The binder covers a mixed surface on the thioredoxin-like protein YdfQ from Fusobacteriaceae: an exposed strand, a neighbouring helix bearing both nonpolar and basic side chains, and loops rich in acidic residues. The binder is a nanobody of 120 residues, and both chains are numbered sequentially, without an antibody numbering scheme. All structures and binding changes here are computed, not measured.

Target sequence: MELKEVKKGKFSFVYISRDDCSVCHVLLPKLKKLSERYPKADFIGIDLEVVPQAAGEFSVFSIPALIVYSEGKELYRGARFFNMGELEGKLDRYYSAIFD

Starting binder: DVQLVESGGGLVQAGGSLGLSCAASGTIGEVYKMGWYRQAPGKQREMVATSSSRGRINYADSAKGRFTISRDNAKNTVYLQMNSLKPEDTAVYYCNYDEPSSGGVIRFYWGQGTQVTVSS

Computed backbone of the complex, before any changes:
């Protein structure tokens, strides 16, 4: 799957991290669990140690990063520190608008 | 699709030992990461140990020195040996597999979990 194709899904969480990032390990299970509230969403990871060019492709300057796409459009972007309540509220609205 | 089957959970007395295993089906070639997470009642799921294909092993501070992760790549199986168990280790333990794809895109899978209960 090419990196640009990651953006084209109907509703996709793109989690950008590195394996040597301790904060990334703590945040991953929280975001994955959150994503499971949205059964038609995809949750996709990218490891910058394996795919360093992804930083440029997604314009990511800090990790961990979460970007939410729908059909090529960026709906949300967060990095390092996340307001989970704000994120949940936005995701509920986006998901309902796309699938209702 | 990837299916993960955990086994080895159970009831054990404090100070005891328990070995967990998890077999992944449908996995071939490089595996980016396999590991173990756990979730105690009323708590968030946390990483316990991970083993990446690049040779990196990560342990949570609570697991260091007591738990050992290992892999059998021929069987696509990951193991967690847990020694010196404490009541605080009581949780559902989930196997995790990071499914690789071309271009380095990763999907994350979690098993159904196996209960570990450590009595005082």
């Amino acid at each position: 799957m090419e990196l640009k194709e990651v953006k084209k899904g109907k509703f996709s969480f793109v989690y950008i991290s590195r394996d040597d990032c301790s904060v990334c390990h703590v945040l991953l299970p929280k975001l994955k669990k959150l994503s499971e509230r949205y059964p038609k969403a995809d949750f996709i990871g990218i490891d910058l140690e394996v795919v360093p060019q992804a930083a440029g492709e997604f314009s990511v300057f800090s990790i961990p990063a979460l970007i939410v796409y729908s059909e090529g459009k960026e709906l949300y972007r967060g990095a390092r520190f996340f307001n989970m309540g704000e994120l949940e509220g936005k995701l509920d609205r986006y998901y309902s608008a796309i699938f209702d | 699709d990837v299916q993960l089957v955990e086994s080895g959970g159970g009831l054990v007395q404090a100070g005891g030992s328990l070995g967990l295993s998890c077999a992944a089906s449908g996995t071939i070639g490089e595996v980016y990461k396999m590991g173990w997470y756990r979730q105690a009642p009323g708590k968030q799921r946390e990483m316990v140990a991970t083993s990446s294909s690049r040779g990196r092993i990560n342990y949570a501070d609570s697991a260091k020195g007591r738990f050992t992760i290992s892999r059998d790549n021929a069987k696509n199986t990951v193991y967690l040996q847990m020694n010196s168990l404490k009541p605080e280790d009581t949780a559902v333990y989930y196997c995790n597999y990071d499914e690789p794809s071309s271009g380095g895109v990763i999907r994350f899978y979690w098993g159904q979990g196996t209960q570990v209960t450590v009595s005082s």

At the start, the binder's CDR3 loop lies along the strand, where its I106 forms a backbone hydrogen bond with target G45 and its F108 rests on target L28, F43 and G45. Binder K33 and R56 form salt bridges with target D19, while framework residues cover the helix. This design is the first baseline, and each round modifies the best design so far.

## Round 1: CDR2 and CDR3

Carrying R54→F/S102→R/G104→A/F108→A, the modelled complex appears far less stable than the baseline. No reliable pose emerges. Alanine removes the ring that covers target L28 and F43, a plausible cost, but the four substitutions cannot be judged separately.

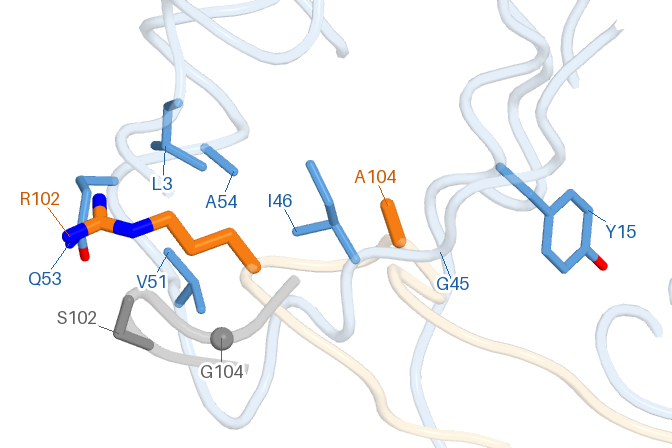
S102→R and G104→A are overlaid on the baseline pose near target G45, I46 and V51, with old side chains gray, new ones orange and target residues blue. Here and below, any dashes link polar atoms that lie close in one sampled model; the description keeps to bonds found in a majority of the models.

## Round 2: position 106

In this model, I106→T appears to leave the binder far worse at binding, and its placement becomes uncertain. Threonine keeps isoleucine's branched shape but is smaller and polar, which suggests that the backbone pairing with target G45 benefits from nonpolar cover.

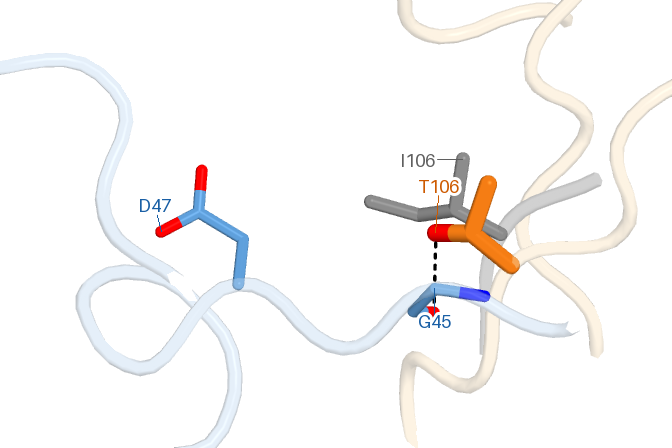
I106→T is shown beside target G45 and D47.

## Round 3: all three CDRs

The Y32→V/K33→L/T50→L/R107→Y variant's predicted grip is far looser than before. Two salt bridges become impossible, from binder K33 to target D19 and from binder R107 to target D42. Losing these charges may be responsible, though there is no dependable structure to check.

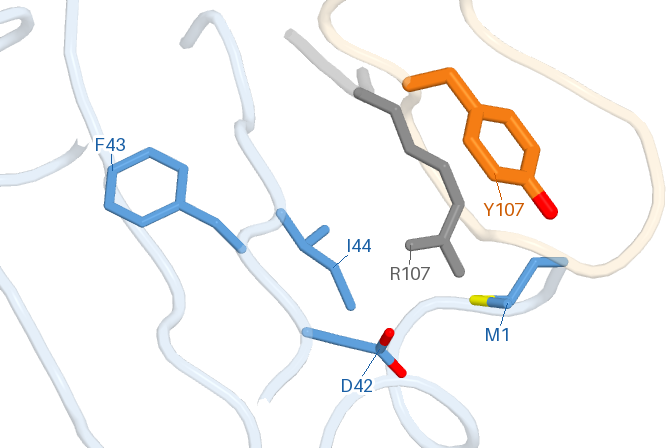
R107→Y is overlaid on the baseline pose near target D42, F43 and I44.

## Round 4: CDR2 and the strand contacts

The computed interface after S52→G/S102→D/I106→L/F108→Y is plausibly much less stable. Binder positions 106 and 108 both lie against the target strand in the baseline, so even conservative changes could alter the fit. With the pose unresolved, no single substitution can be blamed.

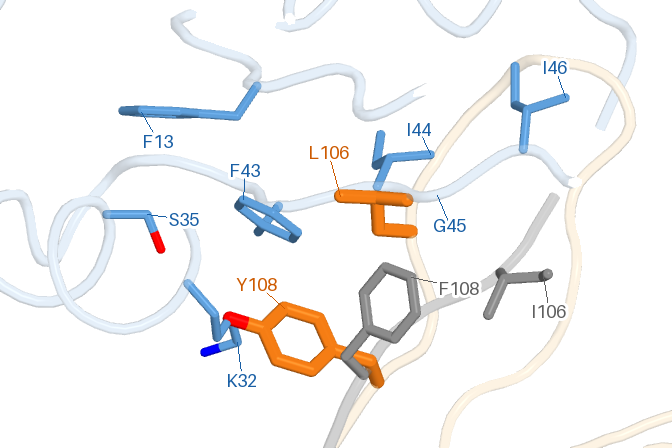
I106→L and F108→Y are overlaid on the baseline pose along target F43 to I46.

## Round 5: the middle of CDR3

With S102→I/G103→M/G104→R/I106→V, the predicted complex appears far less stable and has no well-defined arrangement. The binder's two glycines only graze the target, but glycine permits turns that other residues resist, so bulky replacements may distort the loop.

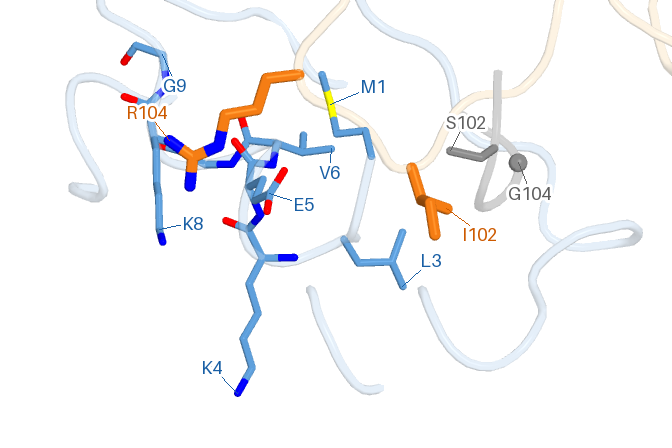
S102→I and G104→R are overlaid on the baseline pose near target M1, L3 and V6.

## Round 6: around the interface

Y32→H/S52→A/G104→T/R107→I appears, in the model, to leave the binder much worse at binding. Isoleucine cannot replace binder R107's salt bridge to target D42, and histidine changes the ring resting on target V50. Either could matter, but the new contacts are unknown.

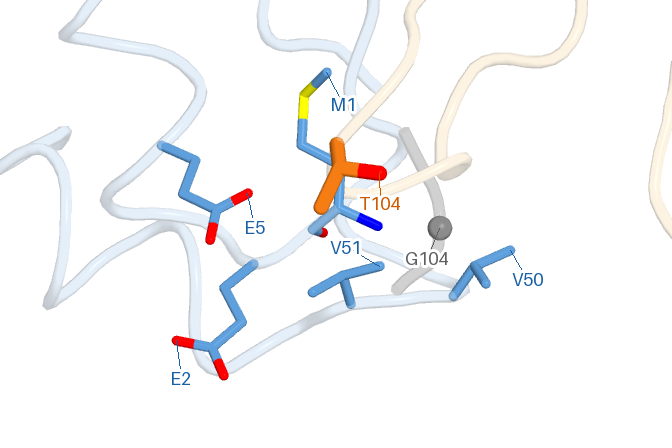
G104→T is overlaid on the baseline pose near target M1, V50 and V51.

## Round 7: position 58

The N58→R variant's grip is predicted to be far looser, with no trustworthy pose. Binder N58 hydrogen-bonds to target H25. Arginine might seem suited to the acidic loop nearby, but is perhaps too long for this site.

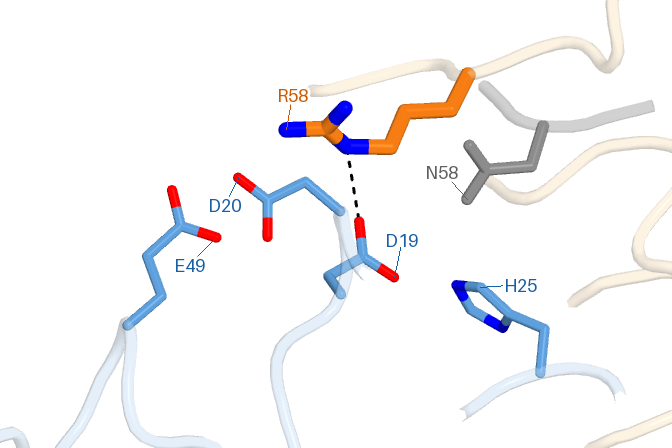
N58→R is shown with target D19, D20, H25 and E49.

## Round 8: positions 30, 58, 100 and 108

After E30→R/N58→H/P100→L/F108→Y, the modelled interface is plausibly far more stable, and all four substitutions enter the baseline. Binder L100 reaches target V50, whereas proline has no lasting contact. Binder Y108 keeps phenylalanine's partners and adds target I44. Binder H58 retains the hydrogen bond to target H25, packs against it and also bonds to the backbone of target D19. Position 30 makes no steady contact before or after.

Elsewhere, binder Y32 shifts from target V50 to D47, and binder S102 loses its hydrogen bonds to target M1. Added packing is a reasonable explanation for the gain, but the credit belongs to the group.

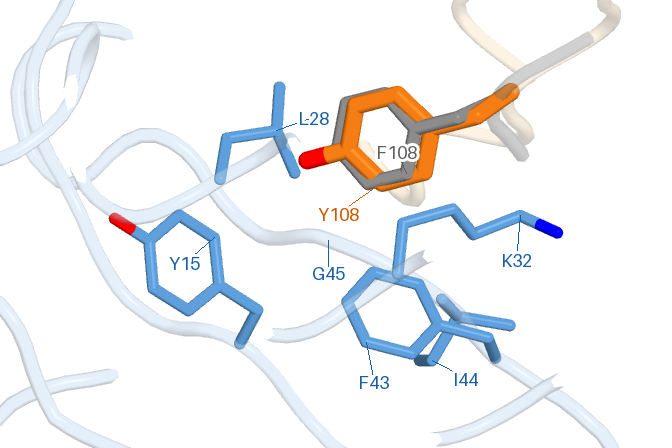
F108→Y is shown among target L28, F43, I44 and G45.

## Round 9: position 108

Carrying Y108→W, the computed complex appears about as stable as the baseline, so tyrosine stays. Tryptophan keeps the same partners and also reaches target Y15. The site seems to accommodate a larger ring without rewarding it.

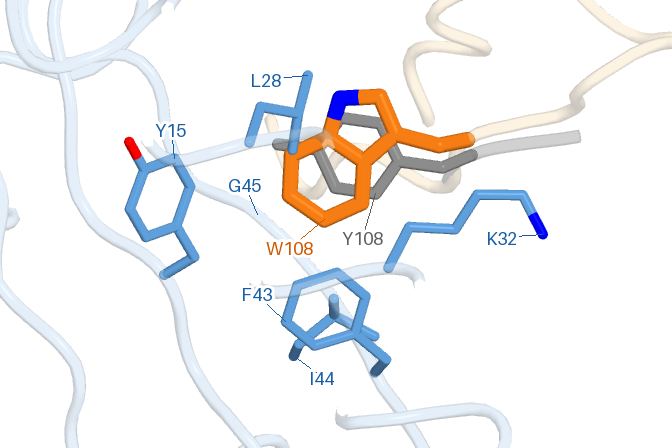
Y108→W is shown with target Y15, L28 and F43.

## Round 10: position 58

In this model, H58→N appears to leave the binder better at binding, and this reversion is carried forward. Asparagine gives up packing on target H25, keeps the hydrogen bonds to H25 and the D19 backbone, and adds one to the D19 side chain. Binder R45 also no longer sits close to the like charge of target K33.

A compact amide may suit this polar site better than a ring. The result also suggests that round 8 owes its gain to the other three substitutions.

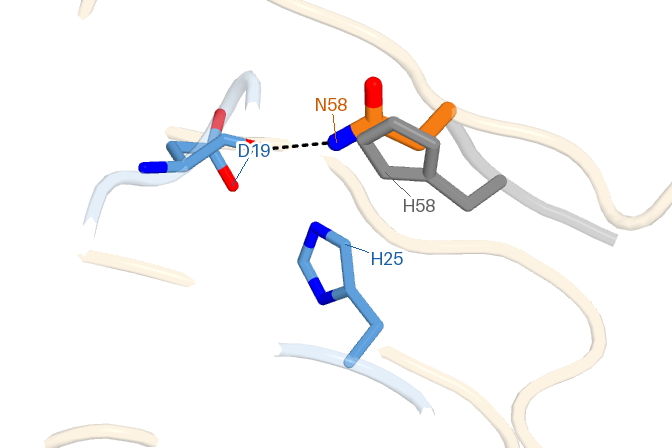
H58→N is shown with target D19 and H25.

## Round 11: position 31

The V31→P variant's predicted grip is far looser than before. Neither residue touches the target steadily, so direct contacts do not explain this. Proline restricts the backbone and may reshape CDR1 and its neighbours; binder L100 does lose contact with target V50.

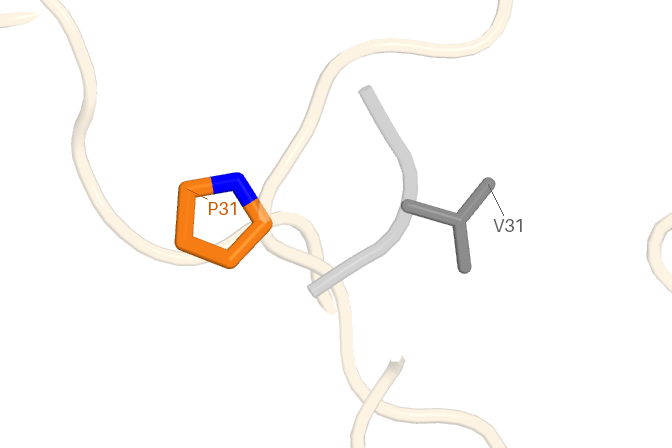
V31→P is shown with the earlier binder overlaid on the new pose and no target residue near enough to draw.

## Round 12: position 104

The computed interface after G104→I is plausibly less stable. Glycine lightly brushes target G45, I46 and V51, whereas isoleucine leans on target M1. That new contact may not repay the cost of putting a branched side chain into the loop.

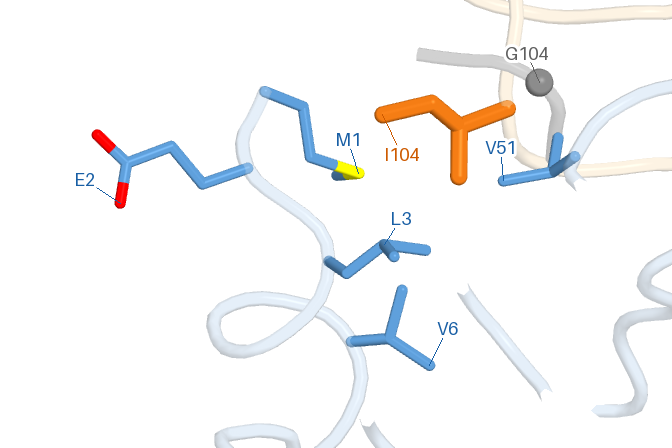
G104→I is shown near target M1, L3 and V51.

## Round 13: position 108

With Y108→T, the modelled complex appears far less stable than the baseline. Threonine touches target K32 instead of L28, F43 and G45, and binder N58 loses its hydrogen bonds to target D19. A short side chain probably cannot span the nonpolar patch between helix and strand.

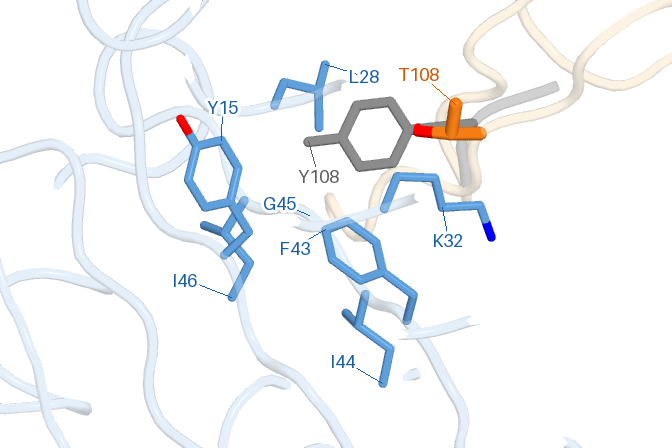
Y108→T is shown with target L28, K32, F43 and G45.

## Round 14: CDR2 and CDR3

R54→P/N58→T/L100→F/Y108→H is predicted to leave the binder far worse at binding, and no convincing pose is found. The set alters both the amide that bonds to target D19 and the ring over target L28 and F43, so several causes are possible.

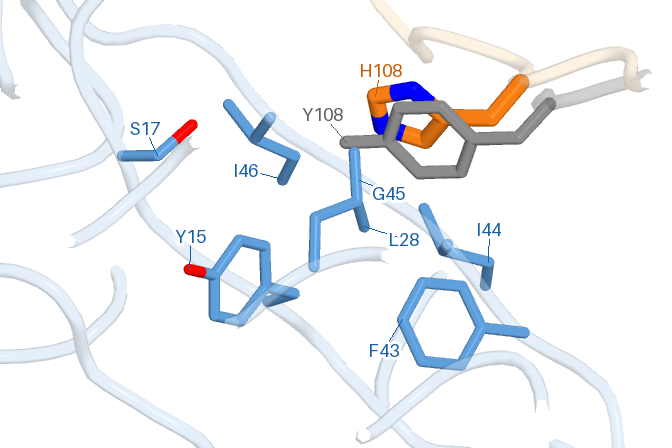
Y108→H is shown near target Y15, L28 and F43.

## Round 15: position 33

The K33→R variant's modelled grip is tighter than before, and it becomes the baseline. Binder R33 preserves the salt bridge to target D19 and adds packing against target H25. Arginine's broad, flat end probably lets it serve both partners. The gain comes even though binder Y32 and L100 lose contact with target V50.

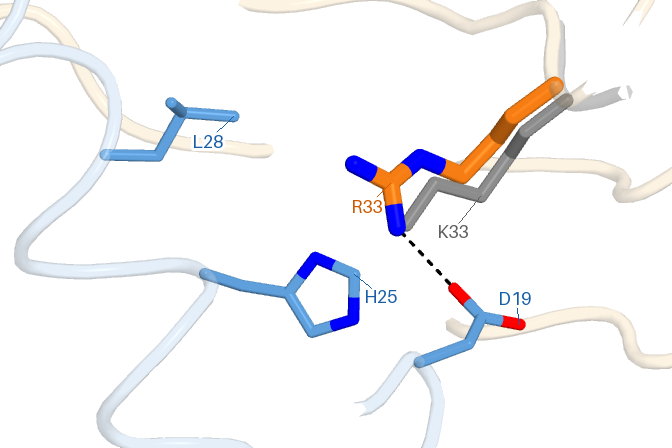
K33→R is shown with target D19, H25 and L28.

## Round 16: position 106

After I106→Q, the predicted interface is plausibly less stable. Glutamine keeps the backbone bond and packing with target G45, but trades packing on target I46 and D47 for a hydrogen bond to the D47 backbone. As with threonine, a polar side chain seems a poor exchange for nonpolar cover.

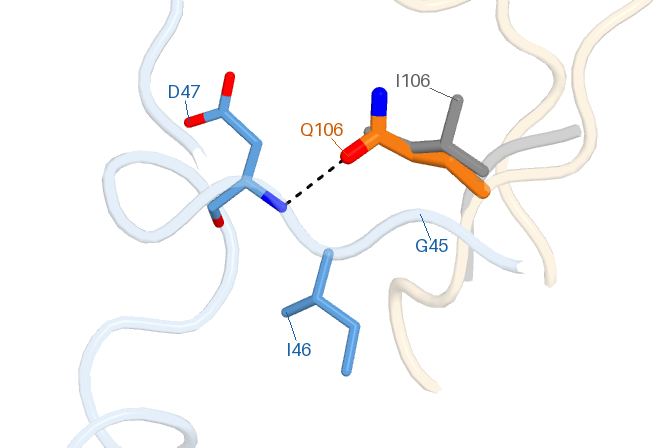
I106→Q is shown along target G45, I46 and D47.

## Round 17: position 103

Carrying G103→A, the computed complex appears about as stable as the baseline, so glycine stays. The added methyl turns a glancing touch on target M1 into packing, apparently with little benefit.

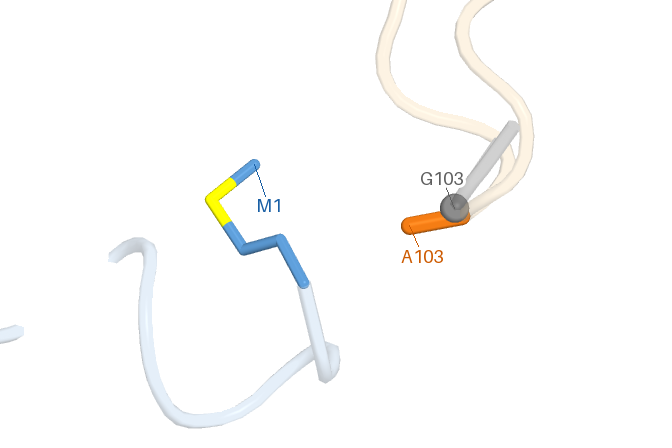
G103→A is shown beside target M1.

## Round 18: CDR1 and CDR3

In this model, Y32→S/S102→E/G104→N/I106→F appears to leave the binder far worse at binding. Binder Y32, which now packs against and hydrogen-bonds to target D47, loses its ring, while phenylalanine may crowd the strand. Without a settled pose, both explanations remain tentative.

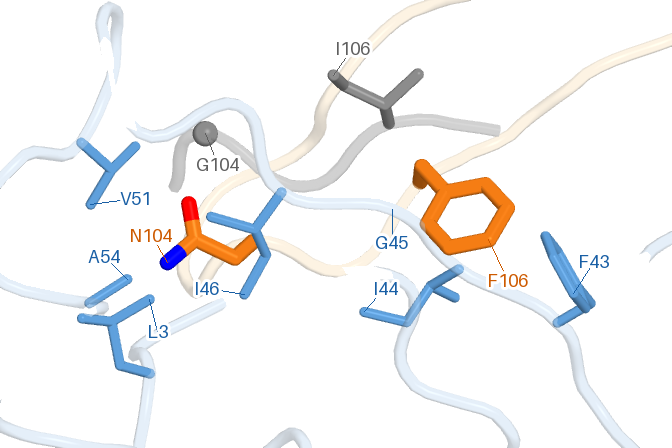
I106→F and G104→N are overlaid on the baseline pose near target G45, I46 and V51.

## What the target asks of a binder

The best design is that of round 15, which carries E30→R/K33→R/P100→L/F108→Y and is predicted to bind far better than the start.

Final binder: DVQLVESGGGLVQAGGSLGLSCAASGTIGRVYRMGWYRQAPGKQREMVATSSSRGRINYADSAKGRFTISRDNAKNTVYLQMNSLKPEDTAVYYCNYDELSSGGVIRYYWGQGTQVTVSS

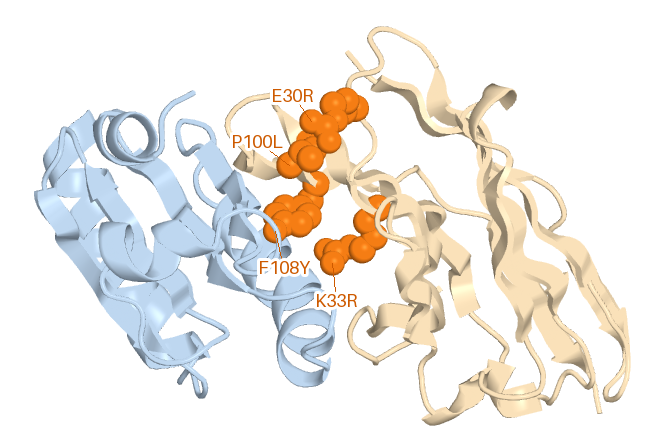
The final complex is shown with the target pale blue, the binder pale orange and the side chains that differ from the start as orange spheres.

Along the target strand, the predictions favor isoleucine at binder position 106, pairing its backbone with target G45, and a large aromatic ring at 108, tyrosine or tryptophan, over target L28 and F43. Binder R107 pairs with target D42 and binder Y32 with target D47, although neither is tested alone.

At the acidic loop, they favor positive charge and compact hydrogen bonding: binder R33 and N58 converge on target D19, alongside the unchanged R56. The binder's framework residues Y37, Q44, R45, M47 and W110 cover the helix and are never varied.

The predictions disfavor polar side chains at binder position 106, a small one at 108, arginine at 58, proline at 31 and bulk at 104. Extra packing on target M1 or Y15 brings no predicted gain, so an added contact is not in itself an improvement.